# Side-chain swaps in a nanobody against a Comamonadaceae toxin

Target, a toxin from Comamonadaceae: MAVAPGIKPRGLMPAADETDLTCAYNAHVKAPKLFNWSPEKNQLLLRERGISFERIVFEIASGNELAVLEHPNQDSYPGQKISMVQVDEYVYAVPFIETETELFLKTIIPSRKATRQYRR

Starting nanobody, numbered sequentially along the chain: QVKLQESGGGLVQPGGSLRLSCASSVPISIFNPMGWYRQAPGKQRELVAGILRNGATIYADSVKGRFTISRDDAKNTVFLQMNSLTTEDTAVYYCNANYVSSDERLRYWGQGTQVTVSS

Modelled complex:
């Protein structure tokens, strides 16, 4: 098993075997991407805001990703997107960077505006 | 096509244990996360336990300390060990797998396995 809690910054090993896995899958389905993040940022978020990237991932899996927005300034932040994720009574803005193999979560920002606008 | 098959459900007395298995028709390494949900009659489906590809786990508060989720990538299977069962754990348990790509969030569900906890 190449991955442990606090996933390595580069993600997984070189992807030769992952190419084989995606070839065994439906041809129109894009290659899978793994959620990743800075372990140090995750610990800071837990300590200061009581929320973790793991919690965000499971809320997304539970259908609580309410929207995915592209960063309005793609010239300065190419490929950066923002996931709007509901956790309990709040909506969080979760900016992330997309690479070939990962969705790298940058931070978790509580937003009163997003909560009023998106909350279900 | 992706198929998830749950097994291990059944009737058990309070305080008993069951082990659920979810076998996948494709390698589970392509999913992140996988998990178990449950739905009791008249209630909404709720997350019971989840596991990331890297092994990190999360549990509903009502099952912490009693349930353990695990995965075996070589067998393409996710497990839920359920100990100290109570009547409140009676539900249909569903295996869930999530396939995430650049613009896709695909969710796969098993057909469910019944767990009944009663005297």
């Amino acid at each position: 098993m190449a991955v442990a809690p606090g996933i390595k910054p580069r993600g997984l090993m070189p992807a030769a075997d992952e190419t084989d896995l995606t070839c065994a899958y439906n041809a129109h389905v894009k290659a899978p991407k793994l959620f990743n993040w800075s372990p140090e940022k995750n610990q800071l978020l837990l300590r200061e805001r009581g929320i973790s990237f793991e919690r965000i991932v499971f809320e997304i899996a539970s259908g609580n990703e309410l929207a995915v927005l592209e960063h309005p300034n793609q010239d300065s932040y190419p490929g950066q997107k923002i996931s709007m994720v509901q956790v309990d009574e709040y909506v969080y803005a979760v900016p992330f960077i997309e690479t070939e193999t990962e969705l790298f979560l940058k931070t978790i920002i509580p937003s009163r505006k997003a909560t009023r606008q998106y909350r279900r | 096509q992706v198929k998830l098959q749950e097994s291990g459900g059944g009737l058990v007395q309070p305080g008993g244990s069951l082990r659920l298995s979810c076998a996948s028709s494709v390698p589970i390494s392509i999913f992140n996360p996988m998990g178990w949900y449950r739905q009791a009659p008249g209630k909404q489906r709720e997350l019971v336990a989840g596991i990331l590809r890297n092994g990190a786990t999360i549990y509903a508060d009502s099952v912490k300390g009693r349930f353990t989720i695990s995965r075996d990538d070589a067998k393409n299977t996710v497990f839920l060990q359920m100990n100290s069962l109570t009547t409140e754990d009676t539900a249909v348990y569903y295996c869930n797998a999530n396939y995430v790509s650049s613009d896709e969030r695909l969710r796969y569900w098993g057909q469910g396995t019944q767990v009944t906890v009663s005297s």

All structures and outcomes were computed rather than measured, with each effect judged by comparing predicted interfaces.

## 1. Positions 33, 100 and 105

The first design put valine in place of Pro33 (CDR1), glutamine in place of Val100 and asparagine in place of Arg105 (both CDR3). On the target, the proline had rested against Val57, Phe58 and Ala61, the valine had touched Phe35 and hydrogen-bonded to Lys33 backbone to backbone, and the arginine had formed a salt bridge with Glu65.

Applied together, the swaps yielded a far looser predicted binder than the parent sequence, here the starting nanobody. No reliable pose emerged, and no single swap could be blamed.

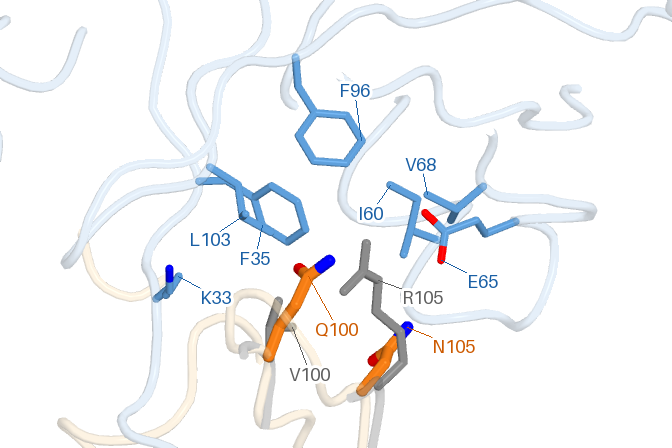
Glutamine in place of Val100 and asparagine in place of Arg105, overlaid on the earlier pose, with old side chains gray, new ones orange and target residues, including Lys33, Phe35 and Glu65, blue. Dashes in these pictures mark polar contacts in a single prediction; some don't hold up in repeat predictions, and the text doesn't count them.

## 2. Position 105

Next came tryptophan in place of Arg105, the partner of the target's Glu65. Predicted binding came out stronger than for the parent sequence, and the swap was kept.

In a shifted pose, the tryptophan lay against target residues Leu12, Met13, Pro14, Phe35, Ile60 and Ala61 and made a backbone hydrogen bond with Ala15. Burying a large ring among nonpolar groups probably outweighed the lost salt bridge.

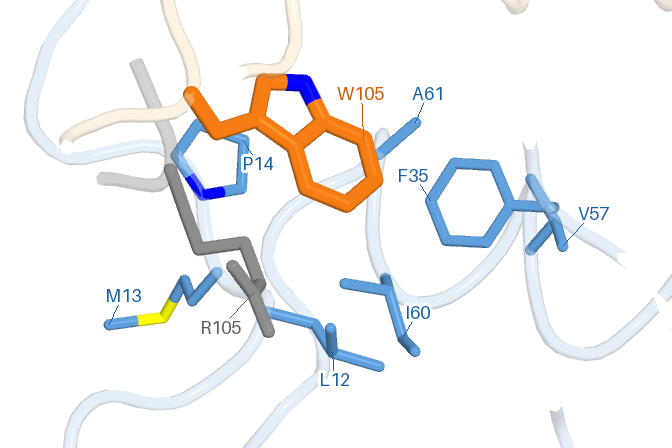
Tryptophan in place of Arg105, with target Leu12, Met13, Pro14, Phe35 and Ile60.

## 3. Position 33

This design had phenylalanine in place of Pro33, which had been touching the target's Val57 and Phe58. Set against the parent sequence, it was predicted to bind better and was carried forward.

The pose moved again, bringing the ring against target Ala61 and the binder's Asn32 against target Phe35. A larger hydrophobic side chain may have suited this nonpolar helix face, though removing proline could also have freed the loop.

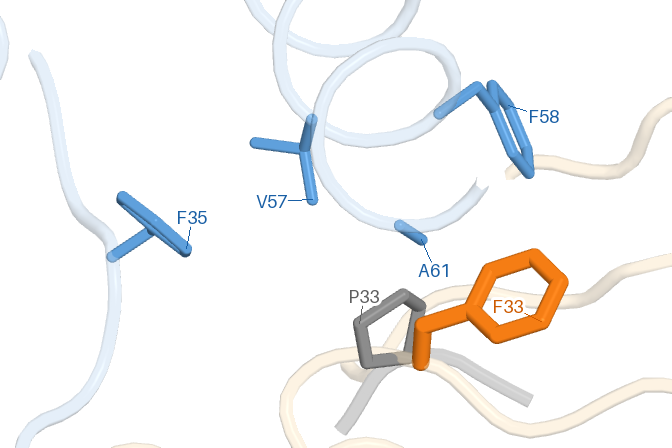
Phenylalanine in place of Pro33, with target Phe35, Val57, Phe58 and Ala61.

## 4. Position 54

In CDR2, tryptophan went in place of Asn54, which had only grazed the target's Trp37. The swap yielded a much looser predicted binder and was dropped.

The new ring reached target Phe35 and Trp37, but the binder shifted, and its Trp105 and Arg107 both lost hold of target Pro14, Trp105 also leaving Met13. The local gain seemingly came at the expense of CDR3.

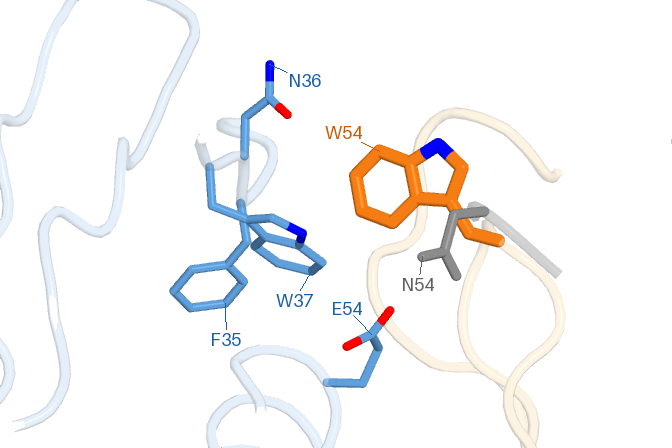
Tryptophan in place of Asn54, with target Phe35, Asn36, Trp37 and Glu54.

## 5. Position 53

Tryptophan was then tried in place of Arg53, a CDR2 residue lying against the target's Leu34. Modelled binding came out weaker than for the parent sequence, which was retained.

The tryptophan still touched Leu34 and added a hydrogen bond to the target's Phe35 backbone. However, the binder's Leu52 lost target Val57 and its Arg107 lost a hydrogen bond to Pro14, suggesting that the rigid bulk unsettled other contacts.

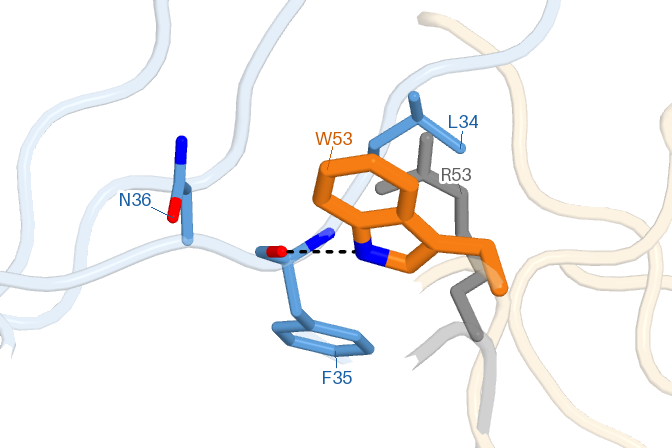
Tryptophan in place of Arg53, with target Leu34, Phe35 and Asn36.

## 6. Position 29

This design carried aspartate in place of Ser29, a CDR1 residue in marginal contact with the target's Leu34. Its predicted binding was better than that of the parent sequence, which it replaced.

The aspartate remained just as peripheral, and the binder's Arg107 lost a hydrogen bond to the target's Ala15 backbone. The contacts did not explain the gain.

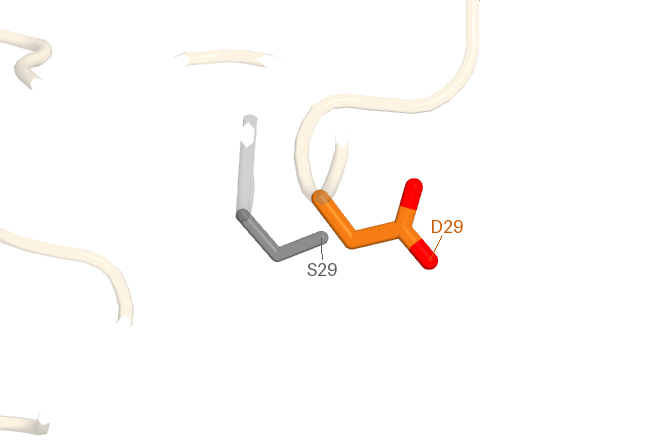
Aspartate in place of Ser29, with no target residue near enough to draw.

## 7. Position 102

In CDR3, aspartate went in place of Ser102, which had brushed the target's Arg10, Lys30 and Lys33. The swap yielded a far looser predicted binder and was discarded.

No dependable pose was found. Despite those basic neighbors, another negative charge may have been unwelcome beside the binder's own Asp103 and Glu104 and near the target's Glu98.

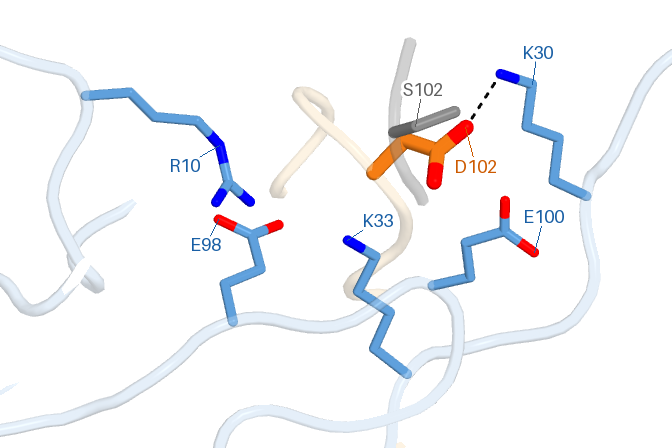
Aspartate in place of Ser102, with target Arg10, Lys30, Lys33, Glu98 and Glu100.

## 8. Position 98

Phenylalanine was put in place of Asn98, a CDR3 residue touching the target's Met13. With it, predicted binding came out weaker, and the parent sequence stood.

The ring settled on target Ile60 and Ala61 in an altered pose. The binder's Asn32 gained hydrogen bonds to the target backbone at Lys33 and Phe35, while its Phe33 traded Met13 and Val57 for Phe58 and its Tyr37 lost a hydrogen bond to Ala61. In this background, the rearrangement apparently cost more than it returned.

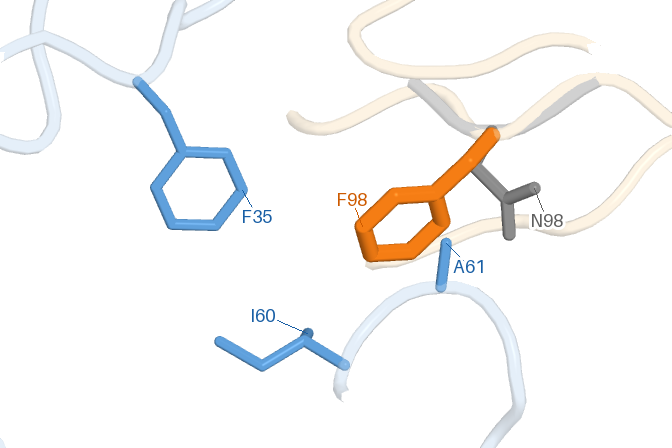
Phenylalanine in place of Asn98, with the old binder overlaid on the new pose beside target Phe35, Ile60 and Ala61.

## 9. Position 30

Arginine went in place of Ile30, which had rested against the target's Tyr25 from CDR1. Relative to the parent sequence, the design was predicted to bind far worse and was set aside.

It had no trustworthy pose. A long, charged side chain was presumably a poor substitute for a compact hydrophobic one against the aromatic ring.

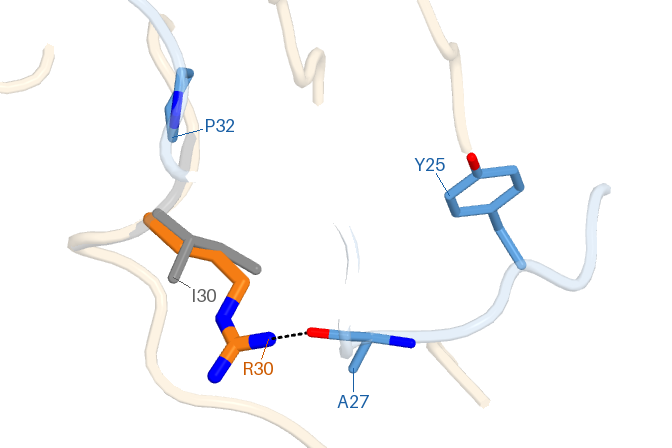
Arginine in place of Ile30, with target Tyr25, Ala27 and Pro32.

## 10. Position 107

This design had glycine in place of Arg107, which had lain along the target's Pro14 and Ala16. The swap yielded a much looser predicted binder and was not kept.

The glycine only skimmed target Leu21, and in the shifted pose the binder's Asn32 no longer pressed against target Leu34 and Phe35. Losing the long side chain probably removed a support and made CDR3 more flexible.

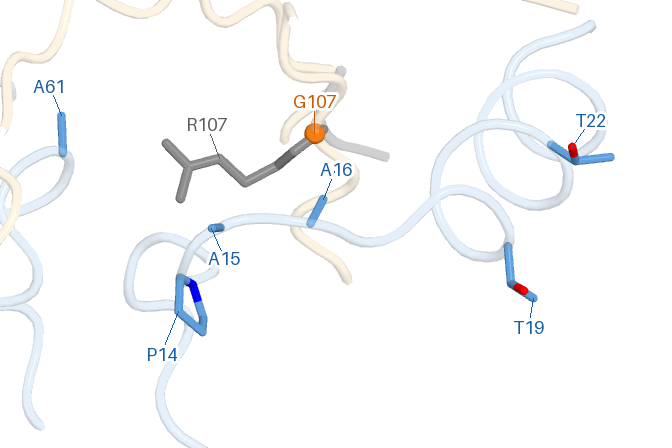
Glycine in place of Arg107, with target Pro14, Ala15, Ala16 and Thr19.

## 11. Positions 33, 52 and 59

Three swaps came together: tyrosine in place of Phe33, phenylalanine in place of Leu52 and leucine in place of Tyr59. The old residues had touched, respectively, the target's Met13, Val57 and Ala61; its Phe35, Trp37 and Val57; and, faintly, its Phe58.

Computed binding came out far weaker than for the parent sequence, which stayed. No credible pose emerged. A buried hydroxyl or crowding around target Val57 could have been responsible, but the swaps were not separated.

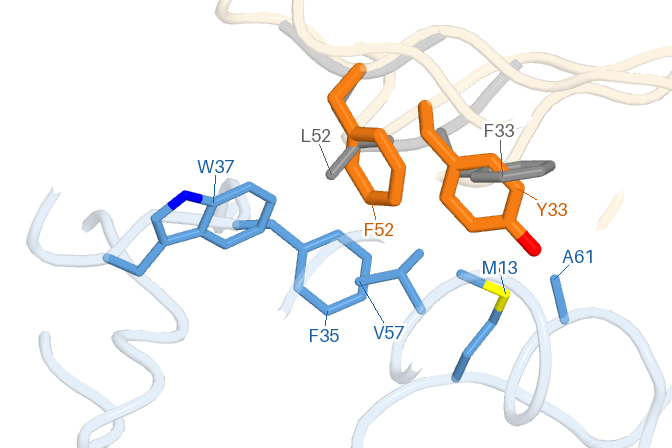
Phenylalanine in place of Leu52 and tyrosine in place of Phe33, overlaid on the earlier pose with target Met13, Phe35, Trp37, Val57 and Ala61.

## 12. Position 108

At the end of CDR3, aspartate went in place of Tyr108, which had lightly contacted the target from Thr22 to Tyr25. Against the parent sequence, predicted binding was far worse, and the swap was dropped.

The complex could not be placed reliably. Such light contacts hardly explained the loss, though the new charge may have disturbed the loop's base.

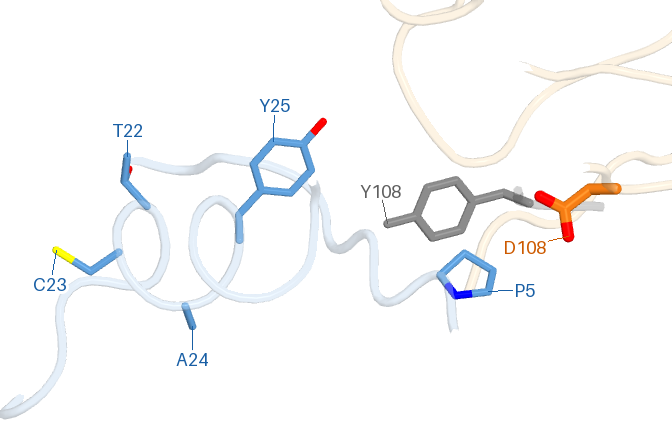
Aspartate in place of Tyr108, with target Thr22, Cys23, Ala24 and Tyr25.

## 13. Positions 29, 98 and 105

This design combined serine in place of Asp29, phenylalanine in place of Asn98 and arginine in place of Trp105. On the target, the aspartate had grazed Leu34, the asparagine had touched Met13, and the tryptophan had lain against Arg10, Gly11 and Pro14.

Together the swaps yielded a tighter predicted binder, which became the parent sequence. The pose shifted, with Phe98 on target Ile60 and Ala61, Arg105 again paired with target Glu65, and Ser29 still peripheral. The binder's Asn32 hydrogen-bonded to the target backbone at Lys33 and Phe35.

Phe98 alone had been unfavorable in design 8, so its value depended on one or both reversions. Plausibly it favored a pose that suited arginine better than tryptophan at position 105.

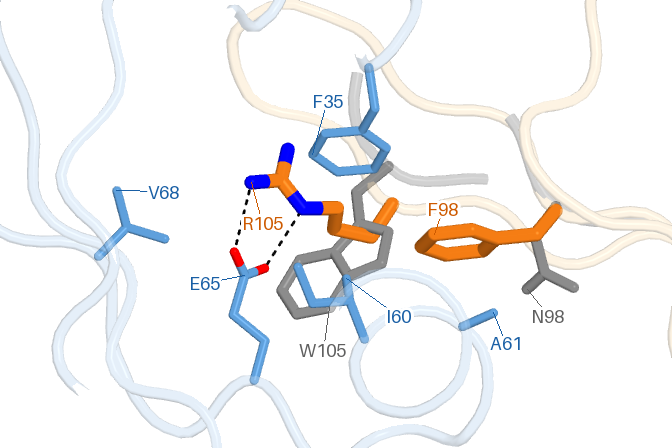
Arginine in place of Trp105 and phenylalanine in place of Asn98, with the old binder overlaid on the new pose beside target Ile60, Ala61 and Glu65.

## 14. Positions 52, 102 and 103

The swaps were valine in place of Leu52, valine in place of Ser102 and tyrosine in place of Asp103. The leucine had touched the target's Glu54, Val57 and Phe58, the serine had brushed its Lys30, Lys33 and Glu98, and the aspartate had formed a salt bridge with its Lys30.

Predicted binding came out far weaker, and the parent sequence was retained. In a changed pose, Val52 met target Trp37 and Val57, Val102 met target Lys33, and Tyr103 found no stable partner. The lost salt bridge and the shorter side chain at 52 were both plausible causes, neither tested alone.

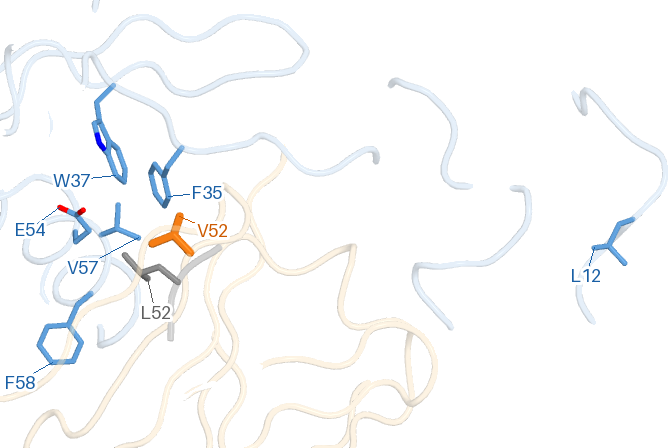
Valine in place of Leu52, with target Trp37, Glu54, Val57 and Phe58.

## 15. Position 102

Arginine went in place of Ser102, still at the fringe of the target's Lys30, Lys33 and Glu98. The design was predicted to bind about as well as the parent sequence and was not adopted.

The arginine lay against target Lys33, while the binder's contacts with Lys30 were reshuffled. This edge position apparently tolerated a positive charge without profiting from it.

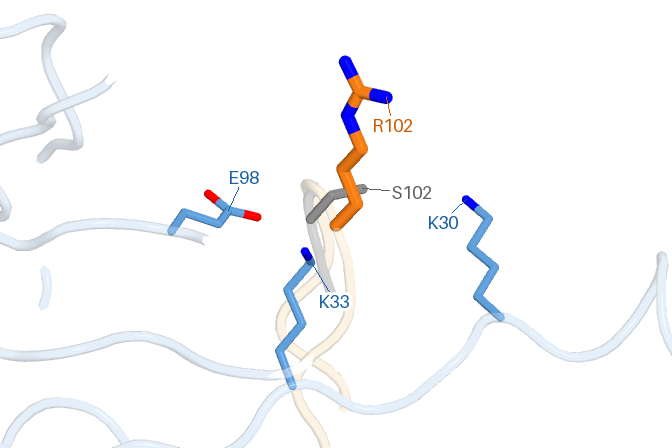
Arginine in place of Ser102, with target Lys30, Lys33 and Glu98.

## 16. Position 53

This design had asparagine in place of Arg53, which had been touching the target's Leu34. The swap yielded a predicted binder roughly equivalent to the parent sequence, which stayed.

Asparagine kept the Leu34 contact, although the pose moved and the binder's Asn54 lost its hydrogen bond to target Glu54. Arginine's charge thus seemed dispensable, with a small polar residue accommodated more easily than tryptophan had been.

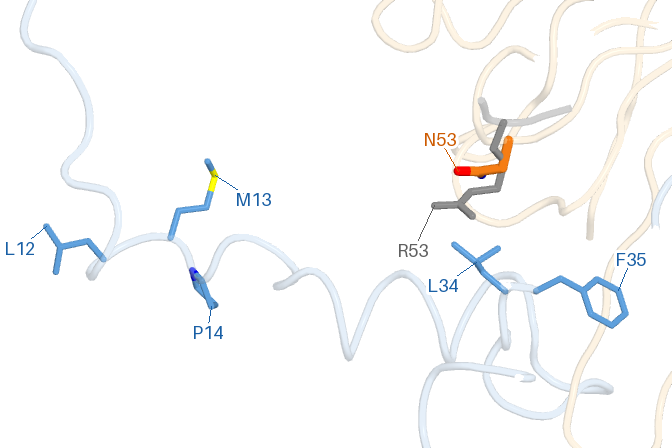
Asparagine in place of Arg53, with target Leu34 and Phe35.

## 17. Position 108

Leucine was put in place of Tyr108, now in glancing contact with the target's Tyr25 and Val29. Modelled binding came out about equal, leaving the parent sequence unchanged.

The leucine made no lasting target contact, and the binder's Val100 moved from target Phe35 to Leu103 as the pose shifted. Taken with the aspartate result in an earlier background, this suggested that hydrophobic character mattered more here than the ring.

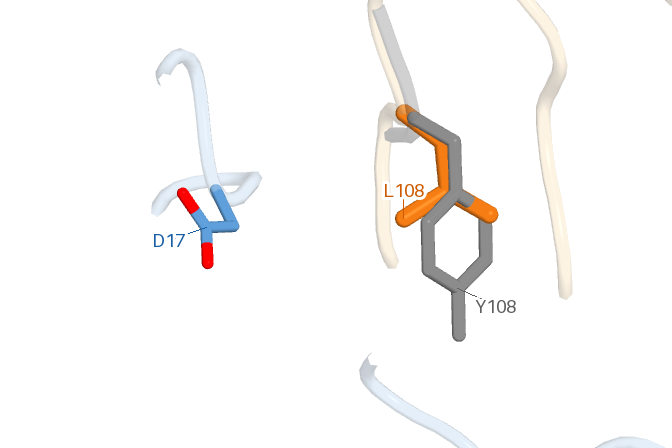
Leucine in place of Tyr108, with the old binder overlaid on the new pose beside target Asp17.

## 18. Position 99

In CDR3, phenylalanine went in place of Tyr99, which had touched the target's Val29 and Pro32 and hydrogen-bonded to its Lys30 backbone. Compared with the parent sequence, predicted binding was about the same, and the swap was not taken up.

The pose shifted, and the ring kept only the Pro32 contact. The hydroxyl therefore appeared to contribute little overall.

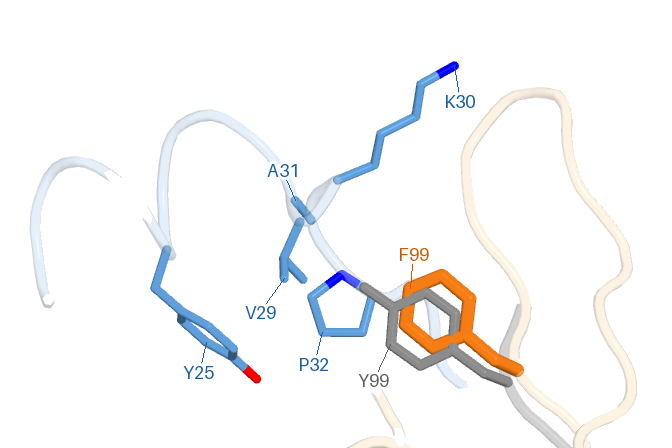
Phenylalanine in place of Tyr99, with target Val29, Lys30 and Pro32.

## What the predictions favor for this target

The best overall was design 13, with a confidently modelled interface and far stronger predicted binding than the start. It differed only by phenylalanine in place of Pro33 and of Asn98.

Final sequence: QVKLQESGGGLVQPGGSLRLSCASSVPISIFNFMGWYRQAPGKQRELVAGILRNGATIYADSVKGRFTISRDDAKNTVFLQMNSLTTEDTAVYYCNAFYVSSDERLRYWGQGTQVTVSS

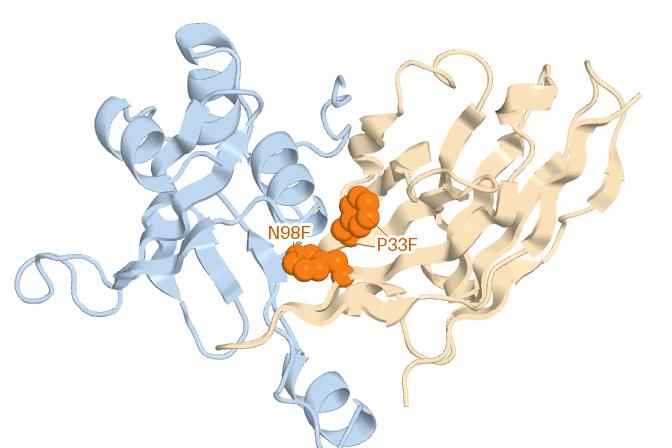
The whole final complex, with the target pale blue, the binder pale orange and side chains that differ from the start as orange spheres.

The predictions favor hydrophobic cover for the target helix that carries Val57, Phe58, Ile60 and Ala61, supplied by the binder's Phe33, Leu52, Ile58 and Phe98. Beside it, the binder's Asn32 and Val100 hydrogen-bond to the target backbone from Lys33 to Phe35, while Ile30 and an aromatic residue at 99 meet target Pro32.

Charged residues complete the modelled interface: binder Asp103 pairs with target Lys30, Arg105 pairs with Glu65, and Arg107 reaches the backbone of Ile60 and Ala61. Phe98 was favored only alongside Ser29 and Arg105, so these are best kept together.

Asparagine at binder position 53, arginine at 102, phenylalanine at 99 and leucine at 108 were each tolerated. The predictions argue against tryptophan at 53 or 54, arginine at 30, aspartate at 102 or 108, and glycine at 107.